# A minibinder against an archaeal HTH asnC-type protein

The target is an HTH asnC-type domain-containing protein from Archaea, and the sequence here may cover just one domain of it. Its binding site combines the face of a helix, an adjacent beta strand and the loop between them.

Target sequence: MDLTDISILKCLRGNSRISLGKIAEELNISKATVSRRLVRMEEEGYVSRYTMDTSPARLGLMKALVGLQVTGTAVNSVIEELRRFPEIESVMRTFGDHSLVCNIYTTSVDALYDLIQARMLKIPNINNVEVDIIIDSVVINPNAELDIYQNRVG

Starting minibinder, 88 residues: DKKLEAEALKLKEALKKGKDGKEAFKAIYRFYKLASDNEEAVKILKELLKKSKNFEYEYYDKDFFYKFKVIFKEDDKGIDLNLEFKKQ

Structure prediction before any mutation:
Amino acid sequence: MDLTDISILKCLRGNSRISLGKIAEELNISKATVSRRLVRMEEEGYVSRYTMDTSPARLGLMKALVGLQVTGTAVNSVIEELRRFPEIESVMRTFGDHSLVCNIYTTSVDALYDLIQARMLKIPNINNVEVDIIIDSVVINPNAELDIYQNRVG
Amino acid sequence: DKKLEAEALKLKEALKKGKDGKEAFKAIYRFYKLASDNEEAVKILKELLKKSKNFEYEYYDKDFFYKFKVIFKEDDKGIDLNLEFKKQ
């Protein structure tokens, strides 16, 4: 993945609805070149998926980071149980204070409490649950991984 | 500021009344959502929590027992909050 590829991805990160023609115009390259480079990046696995962001606040939702201490041999079975929870966006397996960290959306603080107490704690092999409620989020650099990659290969 | 102090008093009462972890959880959220400056919130909390910084709420079900813990850790830099559910 070269500097031109990175520039194409930055255009898409800024606006996933941008046309290939507009990307070509902004980068002063042909539309055919943009298309071929995107196909190649997809085939090589540099682009895993295309997506968009919503505003959870505008949807009336709150977000929390929920850390789980799990019996060491049970991490995969706990992850399988967690797949049944529509409130859980994602689960990260970590080496830190917790074995698993969940990104969770709920409609209220009340709903978050009930989710944890009445449902998550009933999963076998969860020993401890710590909760960080996200009050606010600030985007610092939406292209952080691309900038770090570029600096390492440049 | 008067609204933040009023919510802080509601938080103290919710923590003190001691049998309802859900009400404590909700009061914490309401207080922190109103706090526009961590320094002001820290000052108010230091005054309210001078006697107790750890609060526990027990929940019993037929097959298991767990605690909800609200832990305020004061150091030179401020007050940290930990919200924890521990299965027994």
């Amino acid at each position: 993945m070269d500097l031109t590829d990175i520039s194409i991805l930055k255009c898409l990160r800024g606006n996933s609805r941008i046309s290939l023609g507009k990307i070509a115009e902004e980068l002063n390259i042909s539309k055919a070149t943009v298309s071929r480079r995107l196909v190649r990046m997809e085939e090589e696995g540099y682009v895993s998926r295309y997506t968009m962001d919503t505003s959870p606040a505008r949807l009336g939702l709150m977000k929390a980071l929920v850390g789980l201490q799990v019996t060491g041999t049970a991490v995969n079975s706990v992850i399988e149980e967690l797949r049944r929870f529509p409130e859980i966006e994602s689960v990260m397996r970590t080496f830190g204070d917790h074995s698993l960290v969940c990104n969770i959306y709920t409609t209220s603080v009340d709903a978050l409490y009930d989710l944890i107490q009445a449902r998550m704690l009933k999963i076998p092999n969860i020993n401890n649950v710590e909760v960080d409620i996200i009050i606010d989020s600030v985007v610092i650099n939406p292209n952080a991984e691309l900038d770090i990659y570029q600096n390492r290969v440049g | 500021d008067k609204k933040l102090e009023a919510e802080a008093l509601k938080l103290k009462e919710a923590l003190k009344k001691g049998k309802d972890g859900k009400e404590a959880f909700k009061a914490i959220y309401r207080f922190y959502k109103l706090a526009s400056d961590n320094e002001e919130a820290v000052k108010i909390l230091k005054e309210l929590l001078k006697k107790s910084k750890n609060f526990e709420y027990e929940y019993y079900d037929k097959d298991f027992f767990y605690k909800f813990k609200v832990i305020f850790k004061e150091d030179d830099k401020g007050i940290d909050l930990n919200l924890e559910f521990k299965k027994q």

Nothing here is measured in a lab: structures and outcomes alike are computed.

In the starting design, binder helix 2 sets Phe25 and Tyr29 against a hydrophobic patch around target Val109 and Ile133, while binder Lys22 forms salt bridges with target Asp110 and Asp114. Binder strand 2 reaches the target helix near Tyr113, and strand 3 pairs with the backbone of target Val129 and Val131. Each candidate is built from, and compared with, the best design up to that point, called the reference.

## Binder helix 2 and strand 2 along the target helix

The G21A candidate is predicted to perform worse against the target than the reference. Binder Gly21, in helix 2, only grazes target Tyr113, and alanine does no more. Elsewhere, binder Phe68 loses contact with Tyr113 and binder Glu84 with target Glu130, so the added methyl group may nudge the surrounding fit. Gly21 stays.

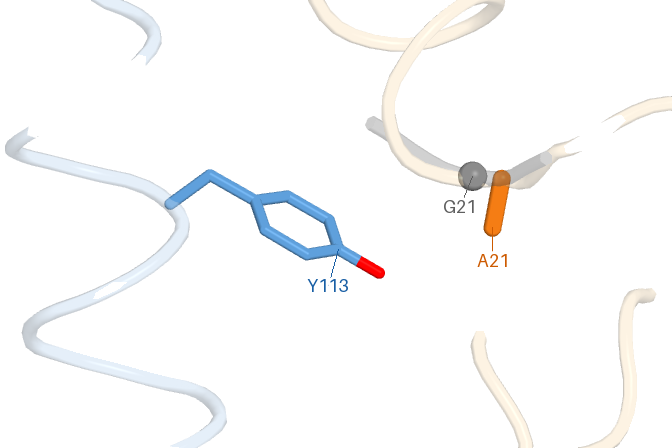
G21A beside target Tyr113, with the old side chain in gray, the new one in orange and the target in blue. In every panel, a dashed line is a polar contact in that particular model; the text goes by what most predictions agree on, which may be fewer bonds.

F25Y makes predicted binding far weaker than that of the reference. Binder Phe25, in helix 2, nestles among target Val109, Leu112, Tyr113, Val131 and Ile133. With tyrosine, the binder cannot be reliably placed on the target. A likely reason is that the added hydroxyl is costly to bury in such a nonpolar pocket. Phe25 stays.

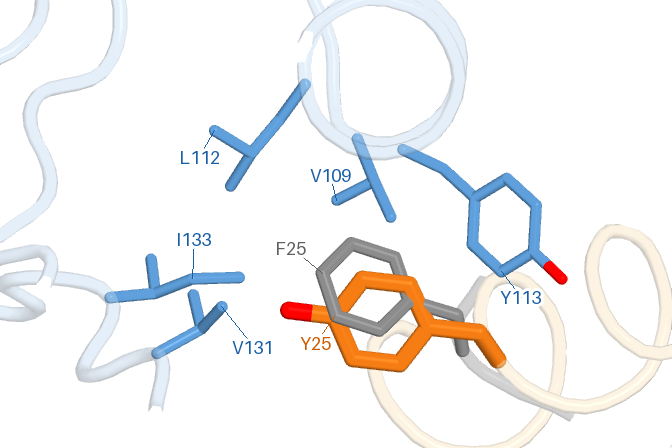
F25Y with target Val109, Leu112, Tyr113, Val131 and Ile133.

Carrying F68M, the binder is impaired in modelled binding. Both phenylalanine and methionine at this strand 2 position lie against target Tyr113. Binder Tyr59 gains a hydrogen bond to target Gln117, while binder Glu84 loses its packing against target Asn128. A flexible methionine may support Tyr113 less well than a flat ring does, and the substitution is dropped.

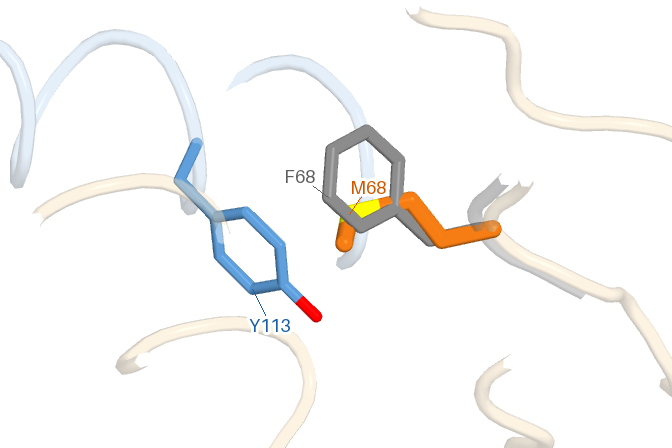
F68M next to target Tyr113.

With I71T, predicted affinity holds about level. Binder position 71 is in strand 2, but neither residue keeps any contact with the target. Threonine is beta-branched like isoleucine, which probably lets the strand tolerate it. The reference keeps Ile71.

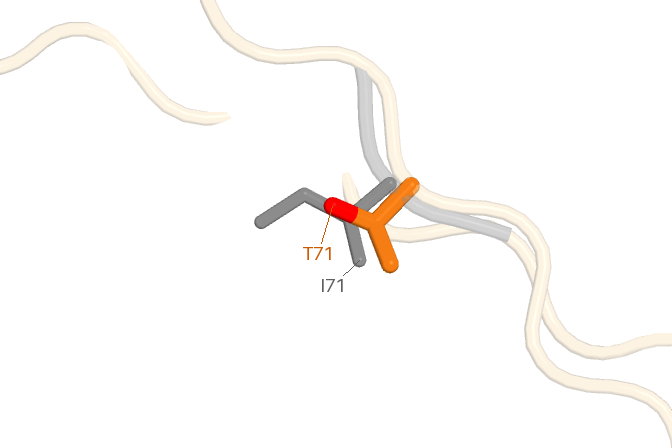
I71T, with no target residue near enough to be drawn.

F64Y is predicted to make a better binder than the reference. Binder Phe64, in strand 2, rests against target Lys122, whereas Tyr64 has no consistent partner. Binder Phe85 gains contact with target Gln117 and binder Lys87 with target Leu121, while binder Tyr66 loses its hydrogen bond to Gln117. The benefit may therefore be indirect, through a closer fit of strand 3. F64Y is carried forward.

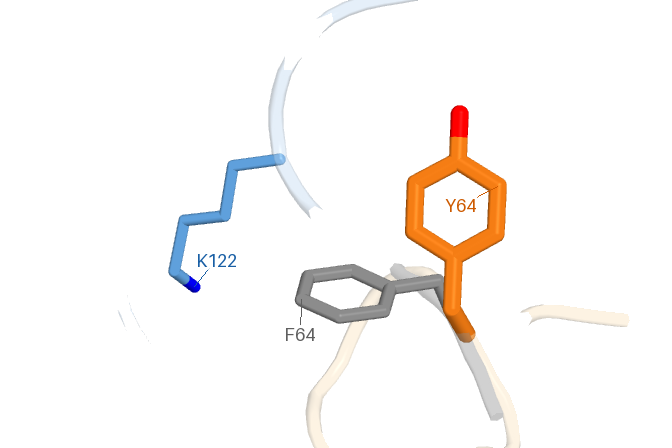
F64Y with target Lys122.

The K26R candidate performs better than the reference in the prediction. In the reference, binder Lys26 of helix 2 touches target Val109 and Asp110 and forms a salt bridge with the latter. Arginine retains the Val109 contact and the bridge, so no new partner explains the gain. Its broad guanidinium group may simply pair better with the carboxylate. K26R joins F64Y in the reference.

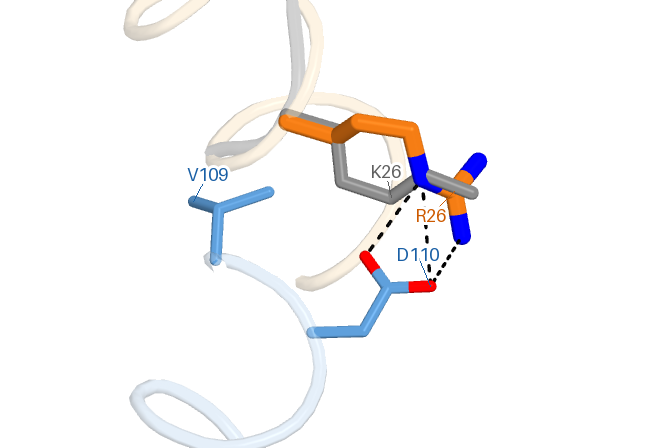
K26R with target Val109 and Asp110.

## The strand pairing and binder helix 3

K86Y and the reference are roughly equivalent in predicted binding. Lysine and tyrosine at this strand 3 position both lean on target Asn128. Binder Asn82 gains a hydrogen bond to target Glu130, while binder Glu84 loses its hydrogen bond and packing with Asn128. These shifts may cancel, and Lys86 stays.

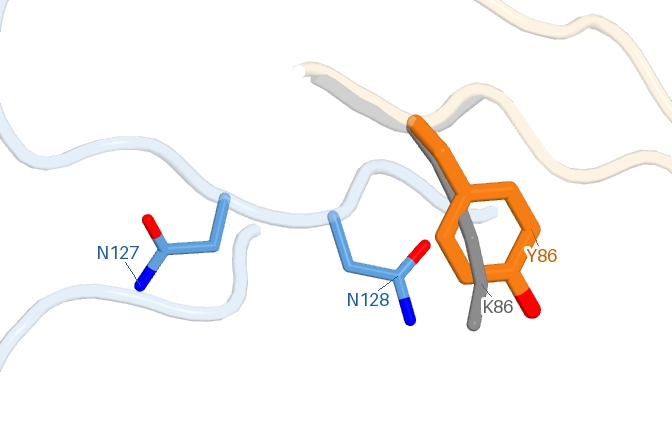
K86Y with target Asn127 and Asn128.

Carrying E40D, Y66F and L83F together, the binder is essentially unchanged in computed binding. Binder position 40, in helix 3, does not engage the target with either residue. In strand 2, Phe66 meets target Tyr113, where Tyr66 meets Gln117 and Leu121. In strand 3, Phe83 keeps the backbone hydrogen bond to target Val131 and adds packing against it.

Elsewhere, binder Tyr64 now touches and hydrogen-bonds to target Tyr113, and binder Tyr32 reaches target Ile135. In exchange, binder Asp61 loses its salt bridge to target Lys122, and binder Phe68 and Phe85 part from target Tyr113 and Leu121, respectively. The separate effects of the substitutions cannot be told apart, and the reference stands.

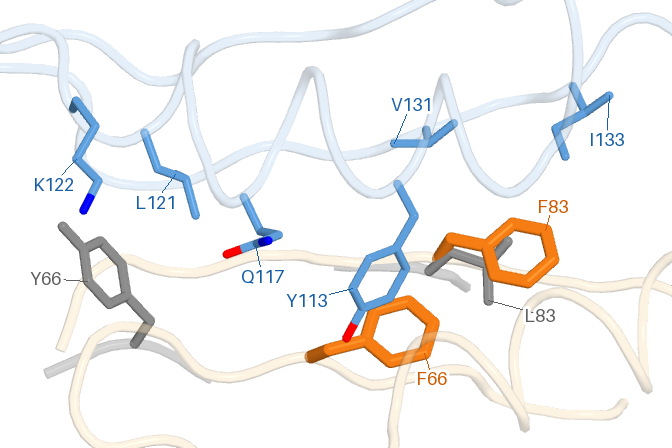
L83F and Y66F with target Tyr113, Gln117, Leu121, Lys122, Val131 and Ile133.

As a result of E47K, predicted affinity decreases sharply. Neither residue at binder position 47, in helix 3, holds a contact with the target, yet the interface shifts. Binder Phe25 loses target Leu112 and Ile133, and the bridge from binder Asp61 to target Lys122 breaks. Binder Tyr32, Tyr64 and Tyr66 gain contacts with target Ile135, Gln117 and Tyr113, respectively. Direct contacts offer no explanation, but the charge reversal may disturb how the binder's helices sit. Glu47 stays.

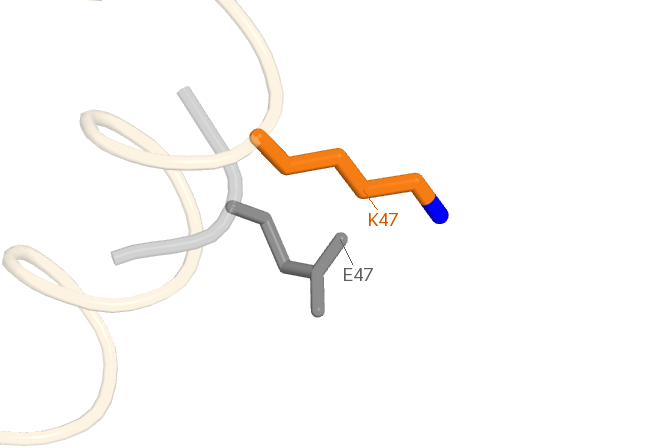
E47K, with the old binder laid onto the new pose and no target residue close enough to show.

The E84R candidate is predicted to perform far worse than the reference. Binder Glu84, in strand 3, hydrogen-bonds to target Asn128 but lies near the like charge of target Glu130. Arginine turns that pairing into a salt bridge and gives up Asn128.

Binder Tyr32 gains target Ile135, and binder Tyr64 gains target Tyr113 and Gln117. However, binder Phe25, Asp61 and Tyr66 lose target Leu112, Lys122 and Leu121, respectively. The long, positive side chain may shift the binder at a cost that outweighs an attractive charge pair. The substitution is dropped.

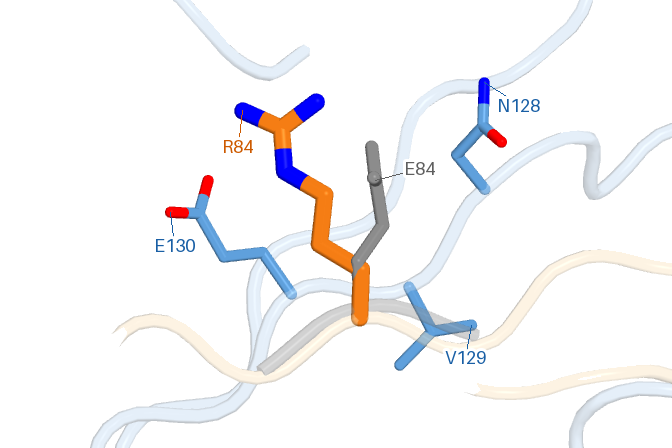
E84R with target Asn128, Val129 and Glu130.

## The hydrophobic patch under binder helix 2

F25I gives weaker predicted binding than the reference. Binder Phe25 spans target Val109, Leu112, Tyr113 and Ile133, whereas isoleucine reaches only Ile133. Binder Tyr29 also loses target Met62, and binder Glu84 loses target Asn128. Hydrophobicity alone appears insufficient here: the pocket seems to need the reach and flat shape of the phenyl ring. Phe25 stays.

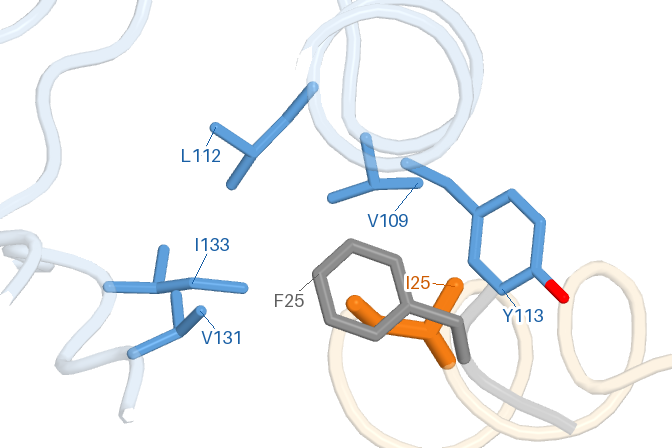
F25I with target Val109, Leu112, Tyr113, Val131 and Ile133.

Carrying F25K, R26E and S52N, the binder is severely impaired in predicted binding, and no dependable bound arrangement emerges. F25K would put a charge in the nonpolar pocket, and R26E would replace the salt bridge to target Asp110 with repulsion. Binder Ser52 is a loop residue with no regular target partner. The first two are the likelier causes, although none is isolated. All three are discarded.

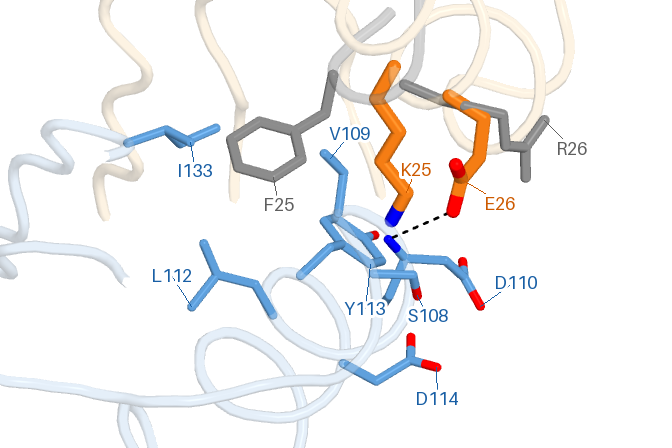
F25K and R26E with target residues including Val109, Asp110, Leu112, Tyr113 and Ile133.

## The binder's sheet and periphery

With Y66F, L81V and E84S together, predicted affinity increases. Binder position 66 again trades target Gln117 and Leu121 for Tyr113. In strand 3, position 81 has no lasting target contact as leucine or valine. Ser84 only brushes target Asn128, Val129 and Glu130, giving up the hydrogen bond to Asn128 but removing the negative charge beside Glu130.

The surrounding changes repeat those of the E40D, Y66F and L83F candidate: binder Tyr64 engages target Tyr113, binder Tyr32 reaches target Ile135, and binder Asp61, Phe68 and Phe85 lose the same partners. Since that candidate comes out level, this rearrangement alone seems not to explain the gain. Relief of repulsion by a small, neutral residue is plausible and compatible with the E84R result, but E84S is not tested alone. All three substitutions enter the reference.

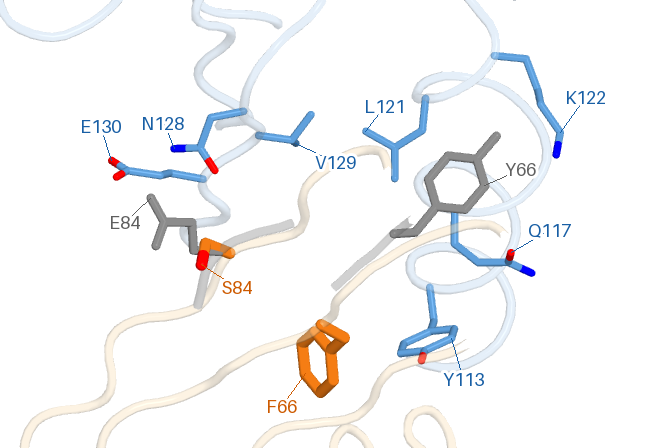
E84S and Y66F with target Tyr113, Gln117, Leu121, Lys122, Asn128, Val129 and Glu130.

S36V, K50G and L83F together are predicted to leave a poorer binder than the reference. Binder positions 36 and 50 lie in loops and have no stable target contact before or after. Leu83 now both touches target Val131 and bonds to its backbone, so Phe83 adds no new interaction. Binder Tyr32 loses target Ile135. Altered loop geometry or the bulkier ring could be responsible, and none of the three is kept.

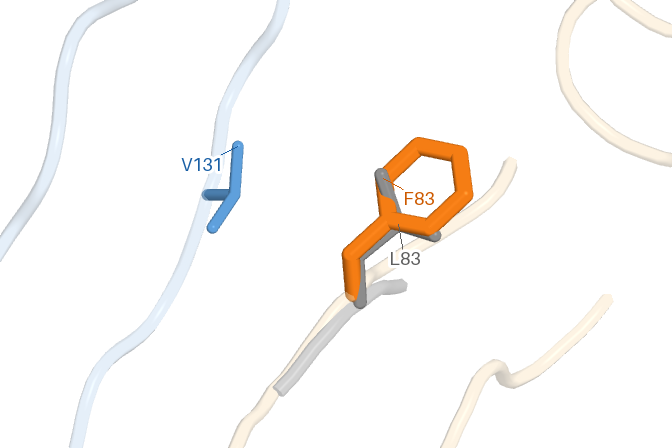
L83F with target Val131.

The K3E candidate performs about on par with the reference in the prediction. Binder position 3, in helix 1, stays out of the interface with either charge, which probably explains the tolerance. Lys3 stays.

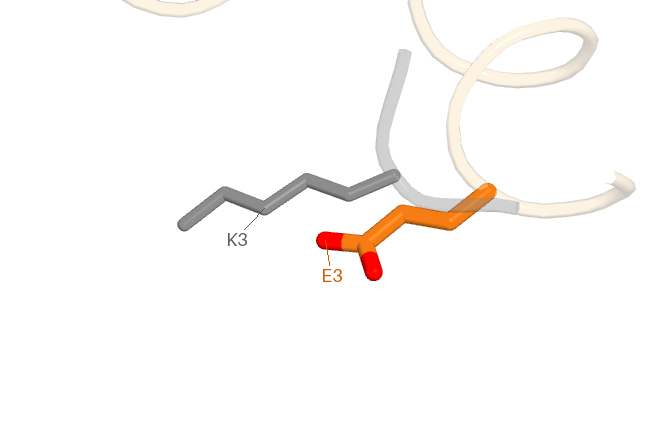
K3E, with no target residue within drawing range.

## The whole interface

The best design overall carries K26R, F64Y, Y66F, L81V and E84S. It is predicted to bind far better than the starting design, and its interface is modelled with confidence.

Final sequence: DKKLEAEALKLKEALKKGKDGKEAFRAIYRFYKLASDNEEAVKILKELLKKSKNFEYEYYDKDYFFKFKVIFKEDDKGIDVNLSFKKQ

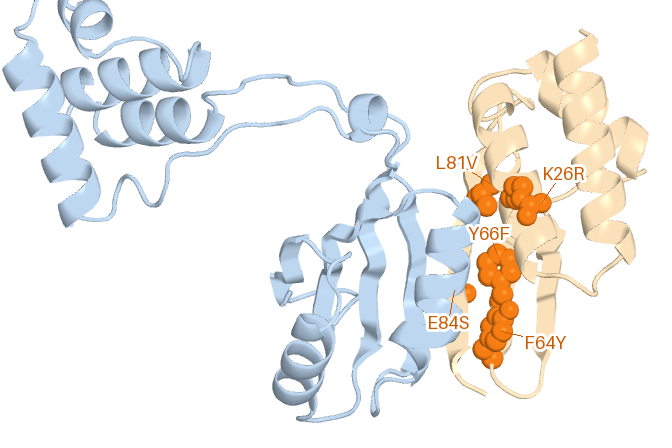
The final complex, with the target in pale blue, the binder in pale orange and the side chains that differ from the start as orange spheres.

On binder helix 2, the predictions favor phenylalanine at position 25, against target Val109, Leu112, Tyr113 and Ile133. Binder Tyr29 and Tyr32 extend this aromatic cover to target Met62 and Ile135. Positive side chains suit the acidic rim, with binder Lys22 bridging to target Asp114 and arginine preferred over lysine at position 26, opposite target Asp110.

On the sheet, the favored design gathers binder Tyr64, Phe66 and Phe85 around target Tyr113, with Tyr64 also supplying a hydrogen bond. Binder Leu83 and Phe85 pair with the backbone of target Val131 and Val129, and binder Lys87 bonds to the backbone of target Leu121 and Ile123. A small, neutral residue appears suitable at binder position 84, although the evidence comes from a combined change.

The predictions argue against adding a hydroxyl at binder position 25 or removing its ring, and against alanine at 21, methionine at 68 and arginine at 84. They also disfavor the combination containing Lys25 and Glu26. Distance from the interface is no guarantee of safety: charge reversal is tolerated at binder position 3 but carries a large predicted cost at position 47.